# Designing a minibinder for a NadR/Ttd14 AAA domain-containing protein

The target is a NadR/Ttd14 AAA domain-containing protein from Dyadobacter sp. 50-39.

Target sequence: MMNSANKRLVVISFAGPSAAGKSTALQELANSFVVLEEKYMELNTMQLDNRLLVSKWTYISYWTNAIIKAKLDGHSLILTDRCPLDNCAYIGAKGKALLDLVEICFSELKELNIEIVPVLVTADFNTLQSRIDRRLVNEPGRALYNENDIEHNRSAYDFFHLNMRLWSQVIDTTEKHPDEVIRLFESAIKRYAI

Starting binder: MKKEKLTDVAQGEPAKDRLKIQLKYYEKDILDELEAGDKDEEKLSEVKEKVKESLENLKELEESEYITDEDDLKEIKKAIKRLEKWLEDNE

Predicted structure:
Amino acid sequence: MMNSANKRLVVISFAGPSAAGKSTALQELANSFVVLEEKYMELNTMQLDNRLLVSKWTYISYWTNAIIKAKLDGHSLILTDRCPLDNCAYIGAKGKALLDLVEICFSELKELNIEIVPVLVTADFNTLQSRIDRRLVNEPGRALYNENDIEHNRSAYDFFHLNMRLWSQVIDTTEKHPDEVIRLFESAIKRYAI
Amino acid sequence: MKKEKLTDVAQGEPAKDRLKIQLKYYEKDILDELEAGDKDEEKLSEVKEKVKESLENLKELEESEYITDEDDLKEIKKAIKRLEKWLEDNE
């Protein structure tokens, strides 16, 4: 217990707009690394609007509890599909205030020897919209999460790209083959996992 | 006011994607808003905030010494000058 509690945990969180390629790459990397899946659809059993603060808080609580559990279990590295910074991007005008709280939370985690490394995974807006439109045909339930709302998508995109100071690294998936994207993820992992 | 970074920014090869994304966002998203016609007071305020944030990001990138390609540096400086001029013209 004590030795595990003193061990440094690095959490590399892959943030970014919908359809950037995060989940596809992380599904492959789950063969080699511990990956915390997003699971916000599974956590939203009442099918709440994802713009509500209570919906974001449910995910933030899930993510935070999972990170603390990983630390106590003695992990030195985990990857996450999204993090609370993504919640800031998708809550509209309240995102700036929520960001202040998230940054305090990350600072407190650092005092607990848990370091959050946020990596922005993104692409050109039009590329993302094309991917989202195609995905909505195959997965229409995503409309409950406002993926069919171009202004909602634009608002989140702006948050990710106006707050460049948040990101330890940026990965552009525009016109990149999935194998190249995976190699970029692996390079980021090697850089920050010590 | 300069905020503390959460962790160290990746330099070298990884900085190429950061540059590319920042310049594309400037070119495809910010410039369109600057060149759009009539803006009411609320929209102008929104555009000003975006311009200030984009300017801070570009200046930080320029100062980082990540970028060694002279054409890239020239594009960053050009973007900075355009945003600074726009802010002066819209005080």

All structures and outcomes here are computed predictions about the interface, not measurements.

## D8V/D17P/E53T

What happens when three binder carboxylates go at once?

Prediction: The step is expected to reduce affinity sharply, leaving no reliable placement. D8 had hydrogen-bonded to target Y192, D17 paired with target K176, and E53 touched target L162. Proline may also disturb helix 1, but no substitution is isolated.

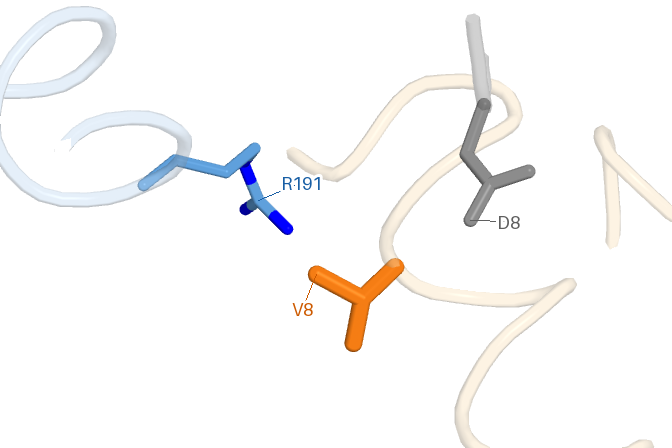
D8V overlaid on the earlier pose near R191, with the old side chain gray, the new orange and target residues blue. Here and below, any dashes link polar atoms that lie close in one sampled model; the text goes by what most predictions agree on, which may be fewer bonds.

## K28F

Can an aromatic ring replace this helix 1 lysine?

Prediction: K28F is predicted to be severely damaging, and the binding mode becomes uncertain. Phenylalanine cannot make the lysine's salt bridge with target D124, suggesting that this charge pair matters.

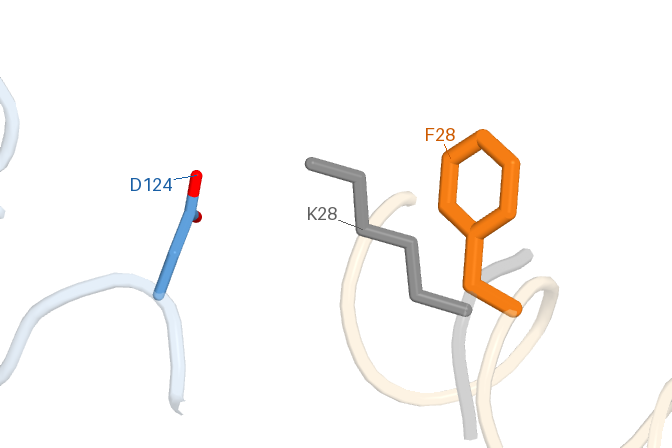
K28F overlaid on the earlier pose beside target D124.

## K5Y/R18S/E53W

What do two aromatics and a serine bring?

Prediction: The variant greatly underperforms in silico. Binder Y5 meets target R165 and W53 reaches target K96 and N163, but the binder shifts. S18 lacks the arginine's hydrogen bonds to the backbone of target M164 and W167, a plausible contributor.

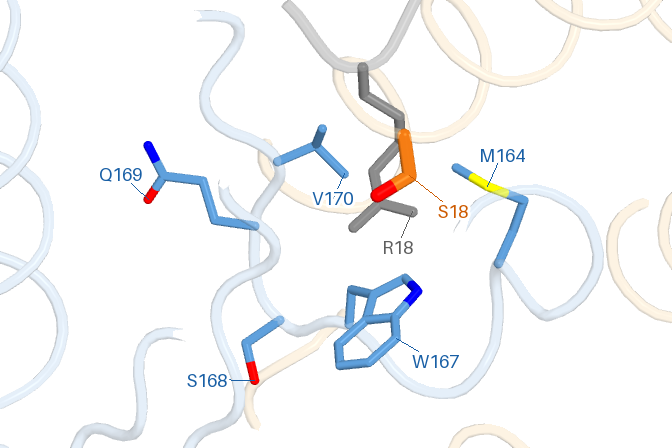
R18S with target M164, W167 and V170.

## K20E/I21F/K28D

How do two charge reversals and a larger hydrophobe fare?

Prediction: Together they are predicted to impair binding heavily. Binder E20 makes no lasting contact, while F21 trades target D172 for H161 in a shifted pose. D28 faces target D124 with like charge, so repulsion probably replaces attraction.

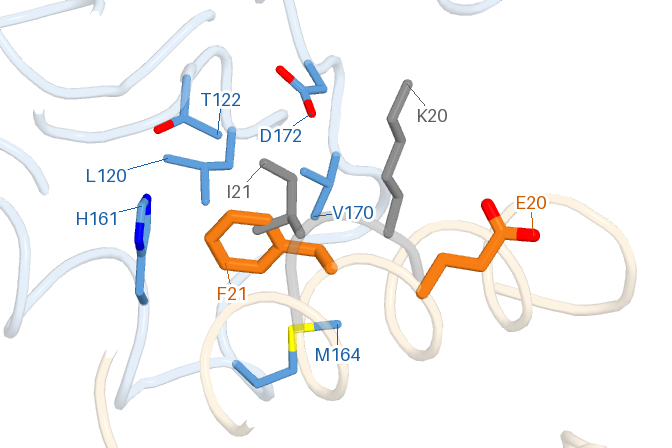
I21F and K20E near target T122, H161, V170 and D172.

## M1S/I21L/E53D

What comes of a new first residue and two conservative substitutions?

Prediction: The step is predicted to improve binding and becomes the best design so far. Binder L21 keeps isoleucine's contacts with target T122, V170 and D172 and adds H161, perhaps fitting better, although it is not tested alone. D53 still touches target L162, and position 1 stays free. The gain comes despite binder D17 losing its bonds to target D172 and K176.

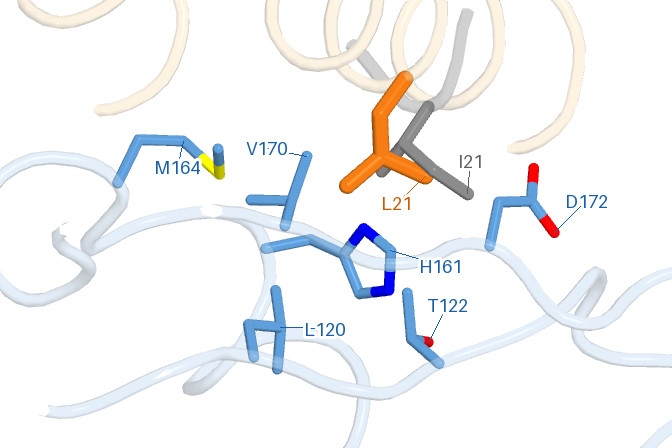
I21L among target T122, H161, V170 and D172.

## K3Y/K24Q/Y25K

Can tyrosine and lysine be redistributed?

Prediction: A steep loss of affinity is expected, with no dependable pose. Binder K3 only grazed the target, but K24 formed salt bridges with target D124 and D172. Y25 lay against target Y157, H161 and L162 and hydrogen-bonded to D158. Losing these two anchors is the likelier cause.

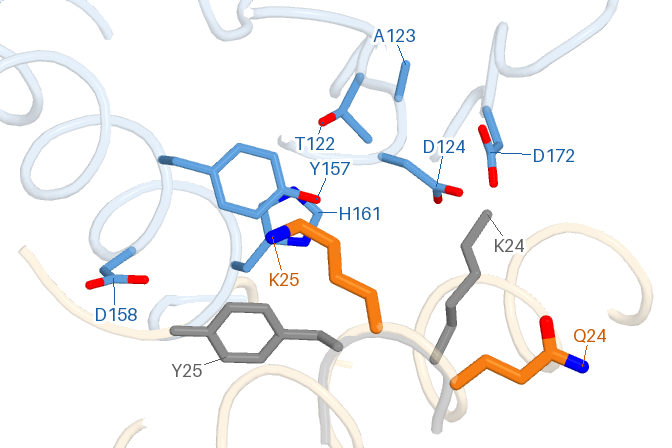
Y25K and K24Q overlaid on the earlier pose near target D124, Y157, D158 and H161.

## E65P

What does proline do in this binder loop?

Prediction: E65P is predicted to be tolerated, with little change, and is not kept. Neither residue has a stable target contact, and loops often accommodate proline.

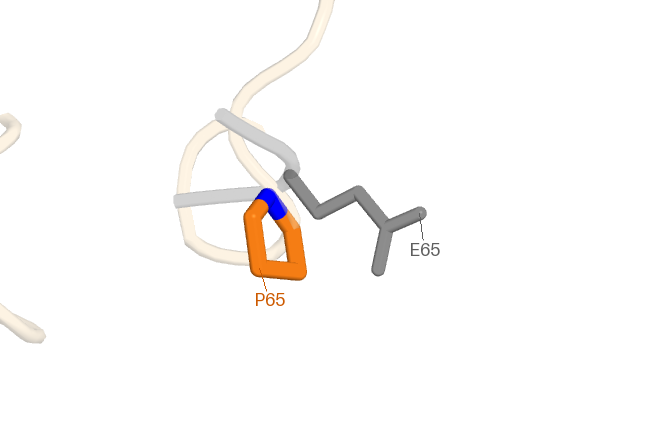
E65P, with no target residue close enough to draw.

## N57F

Does phenylalanine suit helix 2 beside target M164?

Prediction: It is predicted to diminish binding greatly. The ring still touches M164 but cannot make asparagine's hydrogen bond to the target L162 backbone. Binder R18 and Q22 also lose interactions with M164, so the bulk may disturb its neighbors.

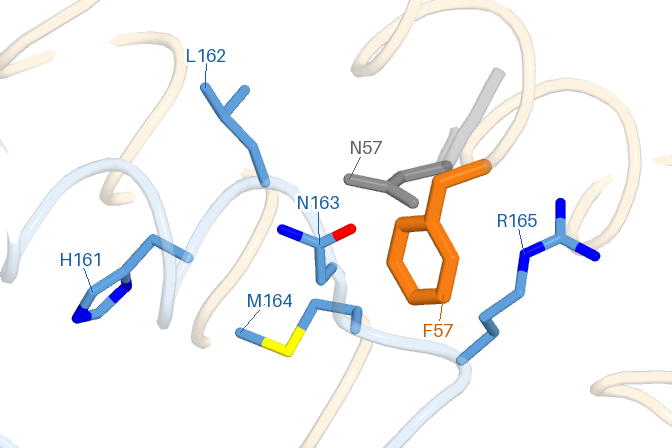
N57F beside target L162 and M164.

## R18K

Can lysine stand in for arginine in helix 1?

Prediction: Affinity is expected to stay about level, and R18 remains. Lysine preserves the hydrogen bonds to the backbone of target M164 and W167. Unlike the earlier serine, it apparently has the reach and donor group required.

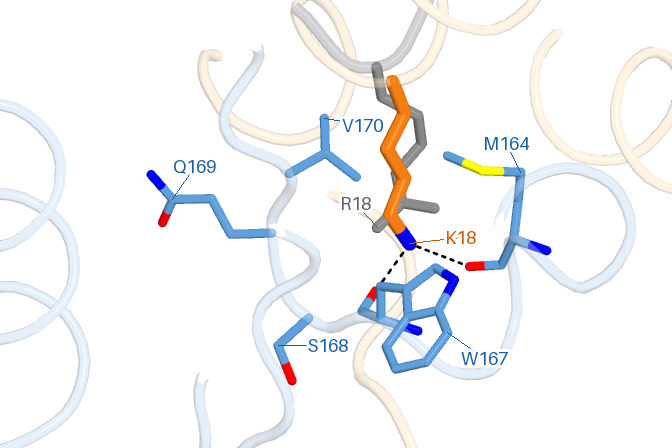
R18K with target M164, W167 and V170.

## D29E

What difference does one extra methylene make?

Prediction: D29E underperforms the best design so far in silico. Binder E29 retains the salt bridge with target R154 and adds contact with target Y157, so the contacts do not explain the decline.

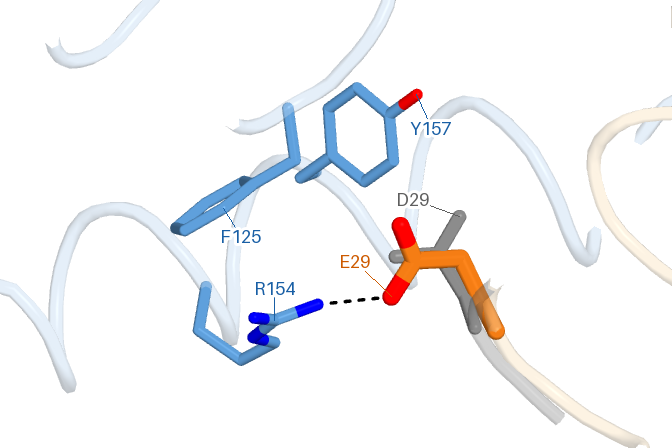
D29E near target F125, R154 and Y157.

## K3N/E4D/V9E

How much do these side chains near the binder's N-terminus matter?

Prediction: The step is predicted to be roughly neutral and is not adopted. The old residues only brushed the target, and their replacements form no persistent contacts. The pose shifts, and binder E13 gains a salt bridge with target R191 while other contacts lapse.

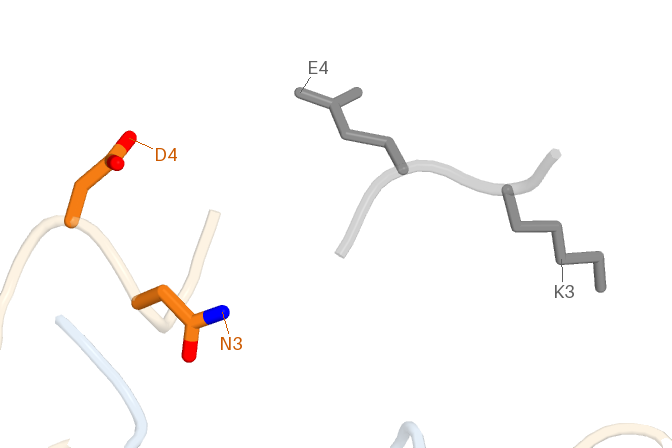
K3N and E4D, with the old binder overlaid on the new pose and no target residue close enough to draw.

## Q22K/K24Y/K50T

What if two lysines go and another appears?

Prediction: The combination is predicted to be highly damaging, and no trustworthy complex emerges. Binder Q22 had rested against target M164. Replacing K24 and K50 removes the partners of target D124, D172 and D158, which probably contributes.

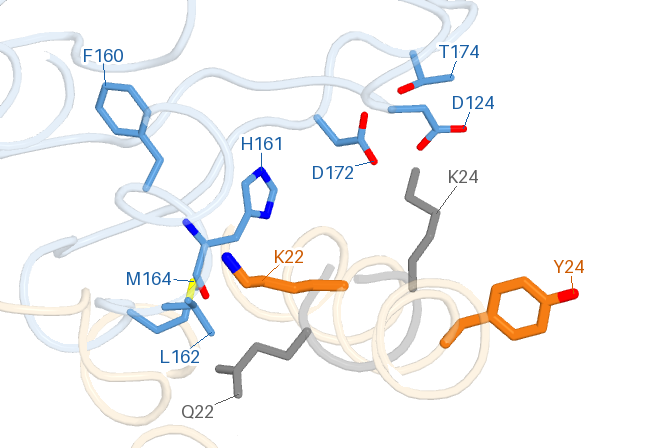
Q22K and K24Y overlaid on the earlier pose near target D124, M164 and D172.

## P14I

How does isoleucine compare with proline in helix 1?

Prediction: P14I is expected to enhance affinity and joins M1S/I21L/E53D in the best design so far. Like proline, binder I14 contacts target Q169 and R191. The pose shifts, bringing binder K2 against target Y192 and L6 against target R191. The branched side chain or a more regular helix may enable this arrangement.

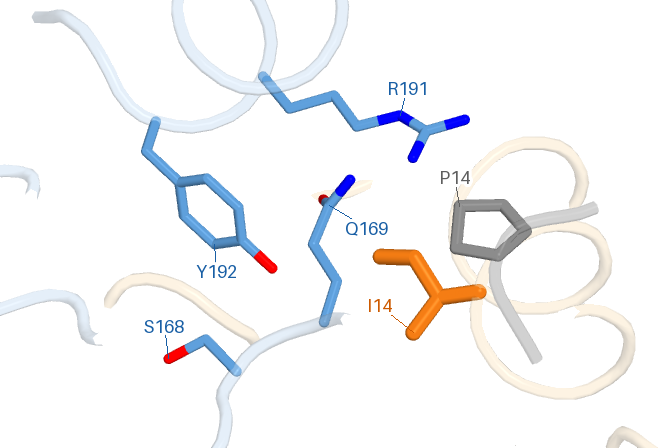
P14I beside target Q169 and R191.

## E13R/D17E/L21E

What follows from rearranging the charges along helix 1?

Prediction: The step is predicted to impair binding. Binder R13 loses glutamate's salt bridge with target R191, while E17, like aspartate, only skims target V170. E21 hydrogen-bonds to target H161 but brings negative charge near target D172, which may outweigh that bond.

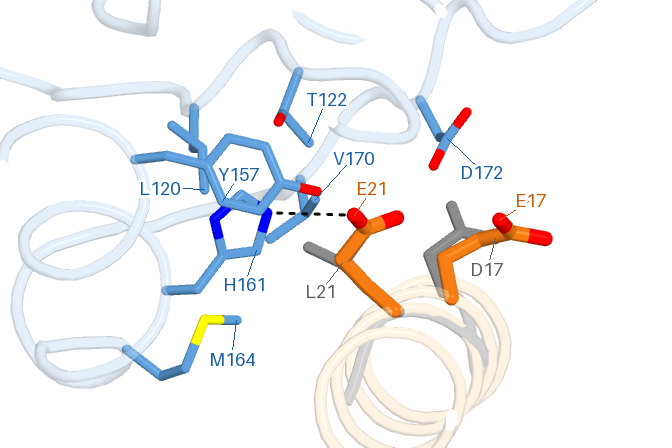
L21E and D17E near target H161, V170 and D172.

## E13N/D17M/D29Y

Can uncharged side chains replace three acids?

Prediction: This variant underperforms by a wide margin in silico. Binder M17 settles against target V170, and Y29 contacts target F125, R154 and Y157. These gains apparently fail to offset the lost salt bridges from binder positions 13 and 29 to target R191 and R154.

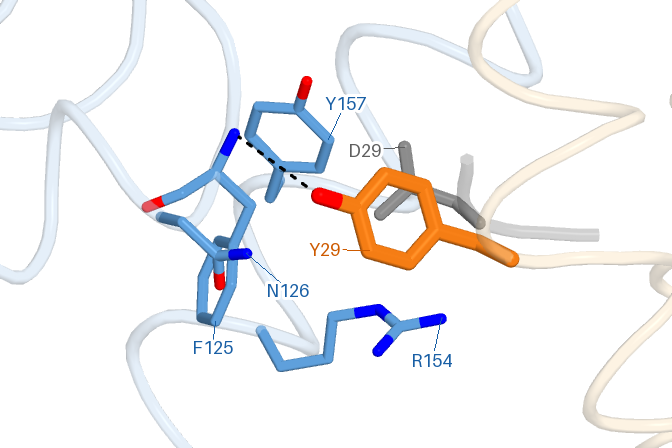
D29Y with target F125, R154 and Y157.

## K2Q/K24E/Y25W

What about less positive charge and a bigger ring?

Prediction: Binding is predicted to diminish substantially. Binder Q2 leaves target R8 and Y192 for E115. W25 keeps tyrosine's packing partners but loses the hydrogen bond to target D158. E24 probably repels target D172, and both binder salt bridges to target D124, from positions 24 and 28, disappear.

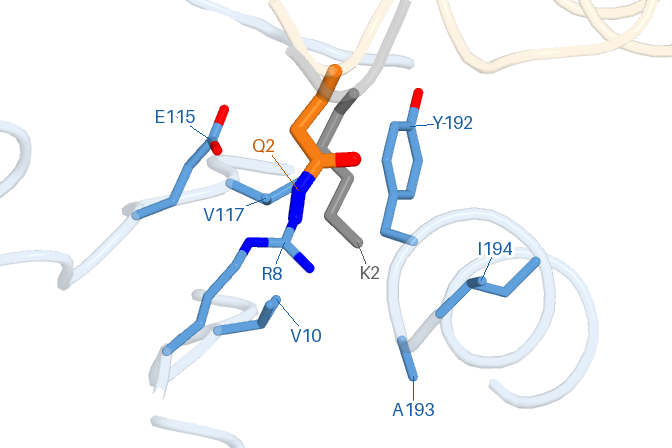
K2Q near target R8, E115 and Y192.

## I14M/K24A/Y25K

How do methionine, alanine and lysine serve in helix 1?

Prediction: Affinity is expected to fall drastically, and the binder cannot be reliably positioned. I14 had touched target Q169 and R191, but methionine's own effect is unknown. Again, losing binder K24's salt bridges and Y25's ring is a likely cause.

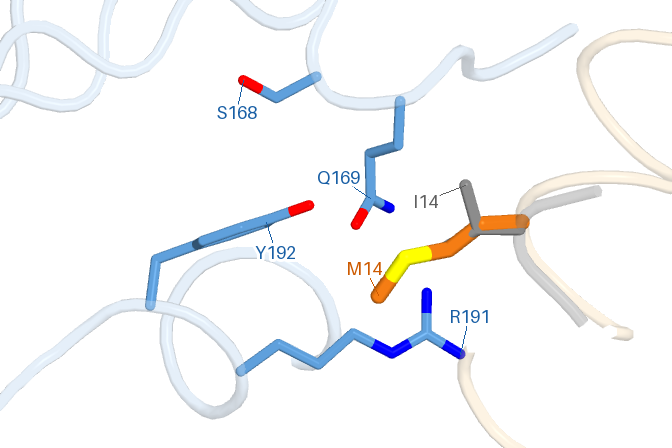
I14M overlaid on the earlier pose near target Q169 and R191.

## The resulting design and its lessons

The best design overall carries M1S/P14I/I21L/E53D. It greatly outperforms the starting binder in silico, and its interface is confidently modelled.

Final binder: SKKEKLTDVAQGEIAKDRLKLQLKYYEKDILDELEAGDKDEEKLSEVKEKVKDSLENLKELEESEYITDEDDLKEIKKAIKRLEKWLEDNE

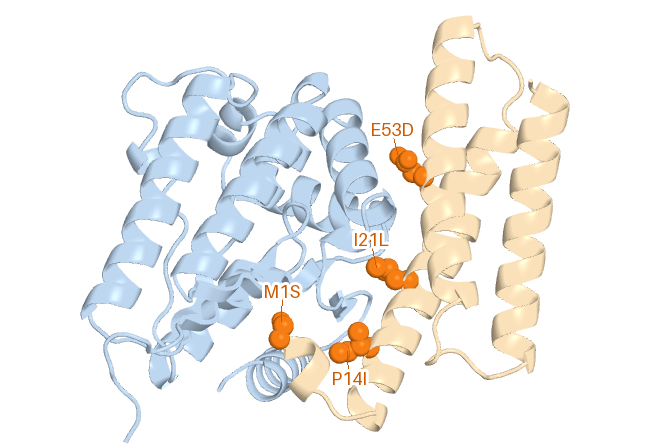
The final complex, with the target pale blue, the binder pale orange and the changed side chains as orange spheres.

What does this target want? The predictions favor a binder whose helix 1 combines hydrophobic packing with matched charges. I14 lies against target Q169 and R191, and L21 against target T122, H161, M164 and V170. Binder Y25 supplies both a ring for target Y157, H161 and L162 and a hydroxyl for D158.

Around these, the predictions favor lysines at binder positions 24 and 28, facing the acidic patch of target D124 and D172, and at 50, facing target D158. Binder E13 and D29 pair with target R191 and R154. Arginine or lysine at binder position 18, and asparagine at 57, hydrogen-bond to the target backbone around M164. The evidence for positions 13, 21, 24, 25 and 50 comes only from combined substitutions.

The predictions argue against acids at binder positions 21, 24 or 28, against lengthening D29, and against trading salt bridges or hydrogen bonds for aromatic bulk. Binder positions 3, 4, 9 and 65 appear more forgiving.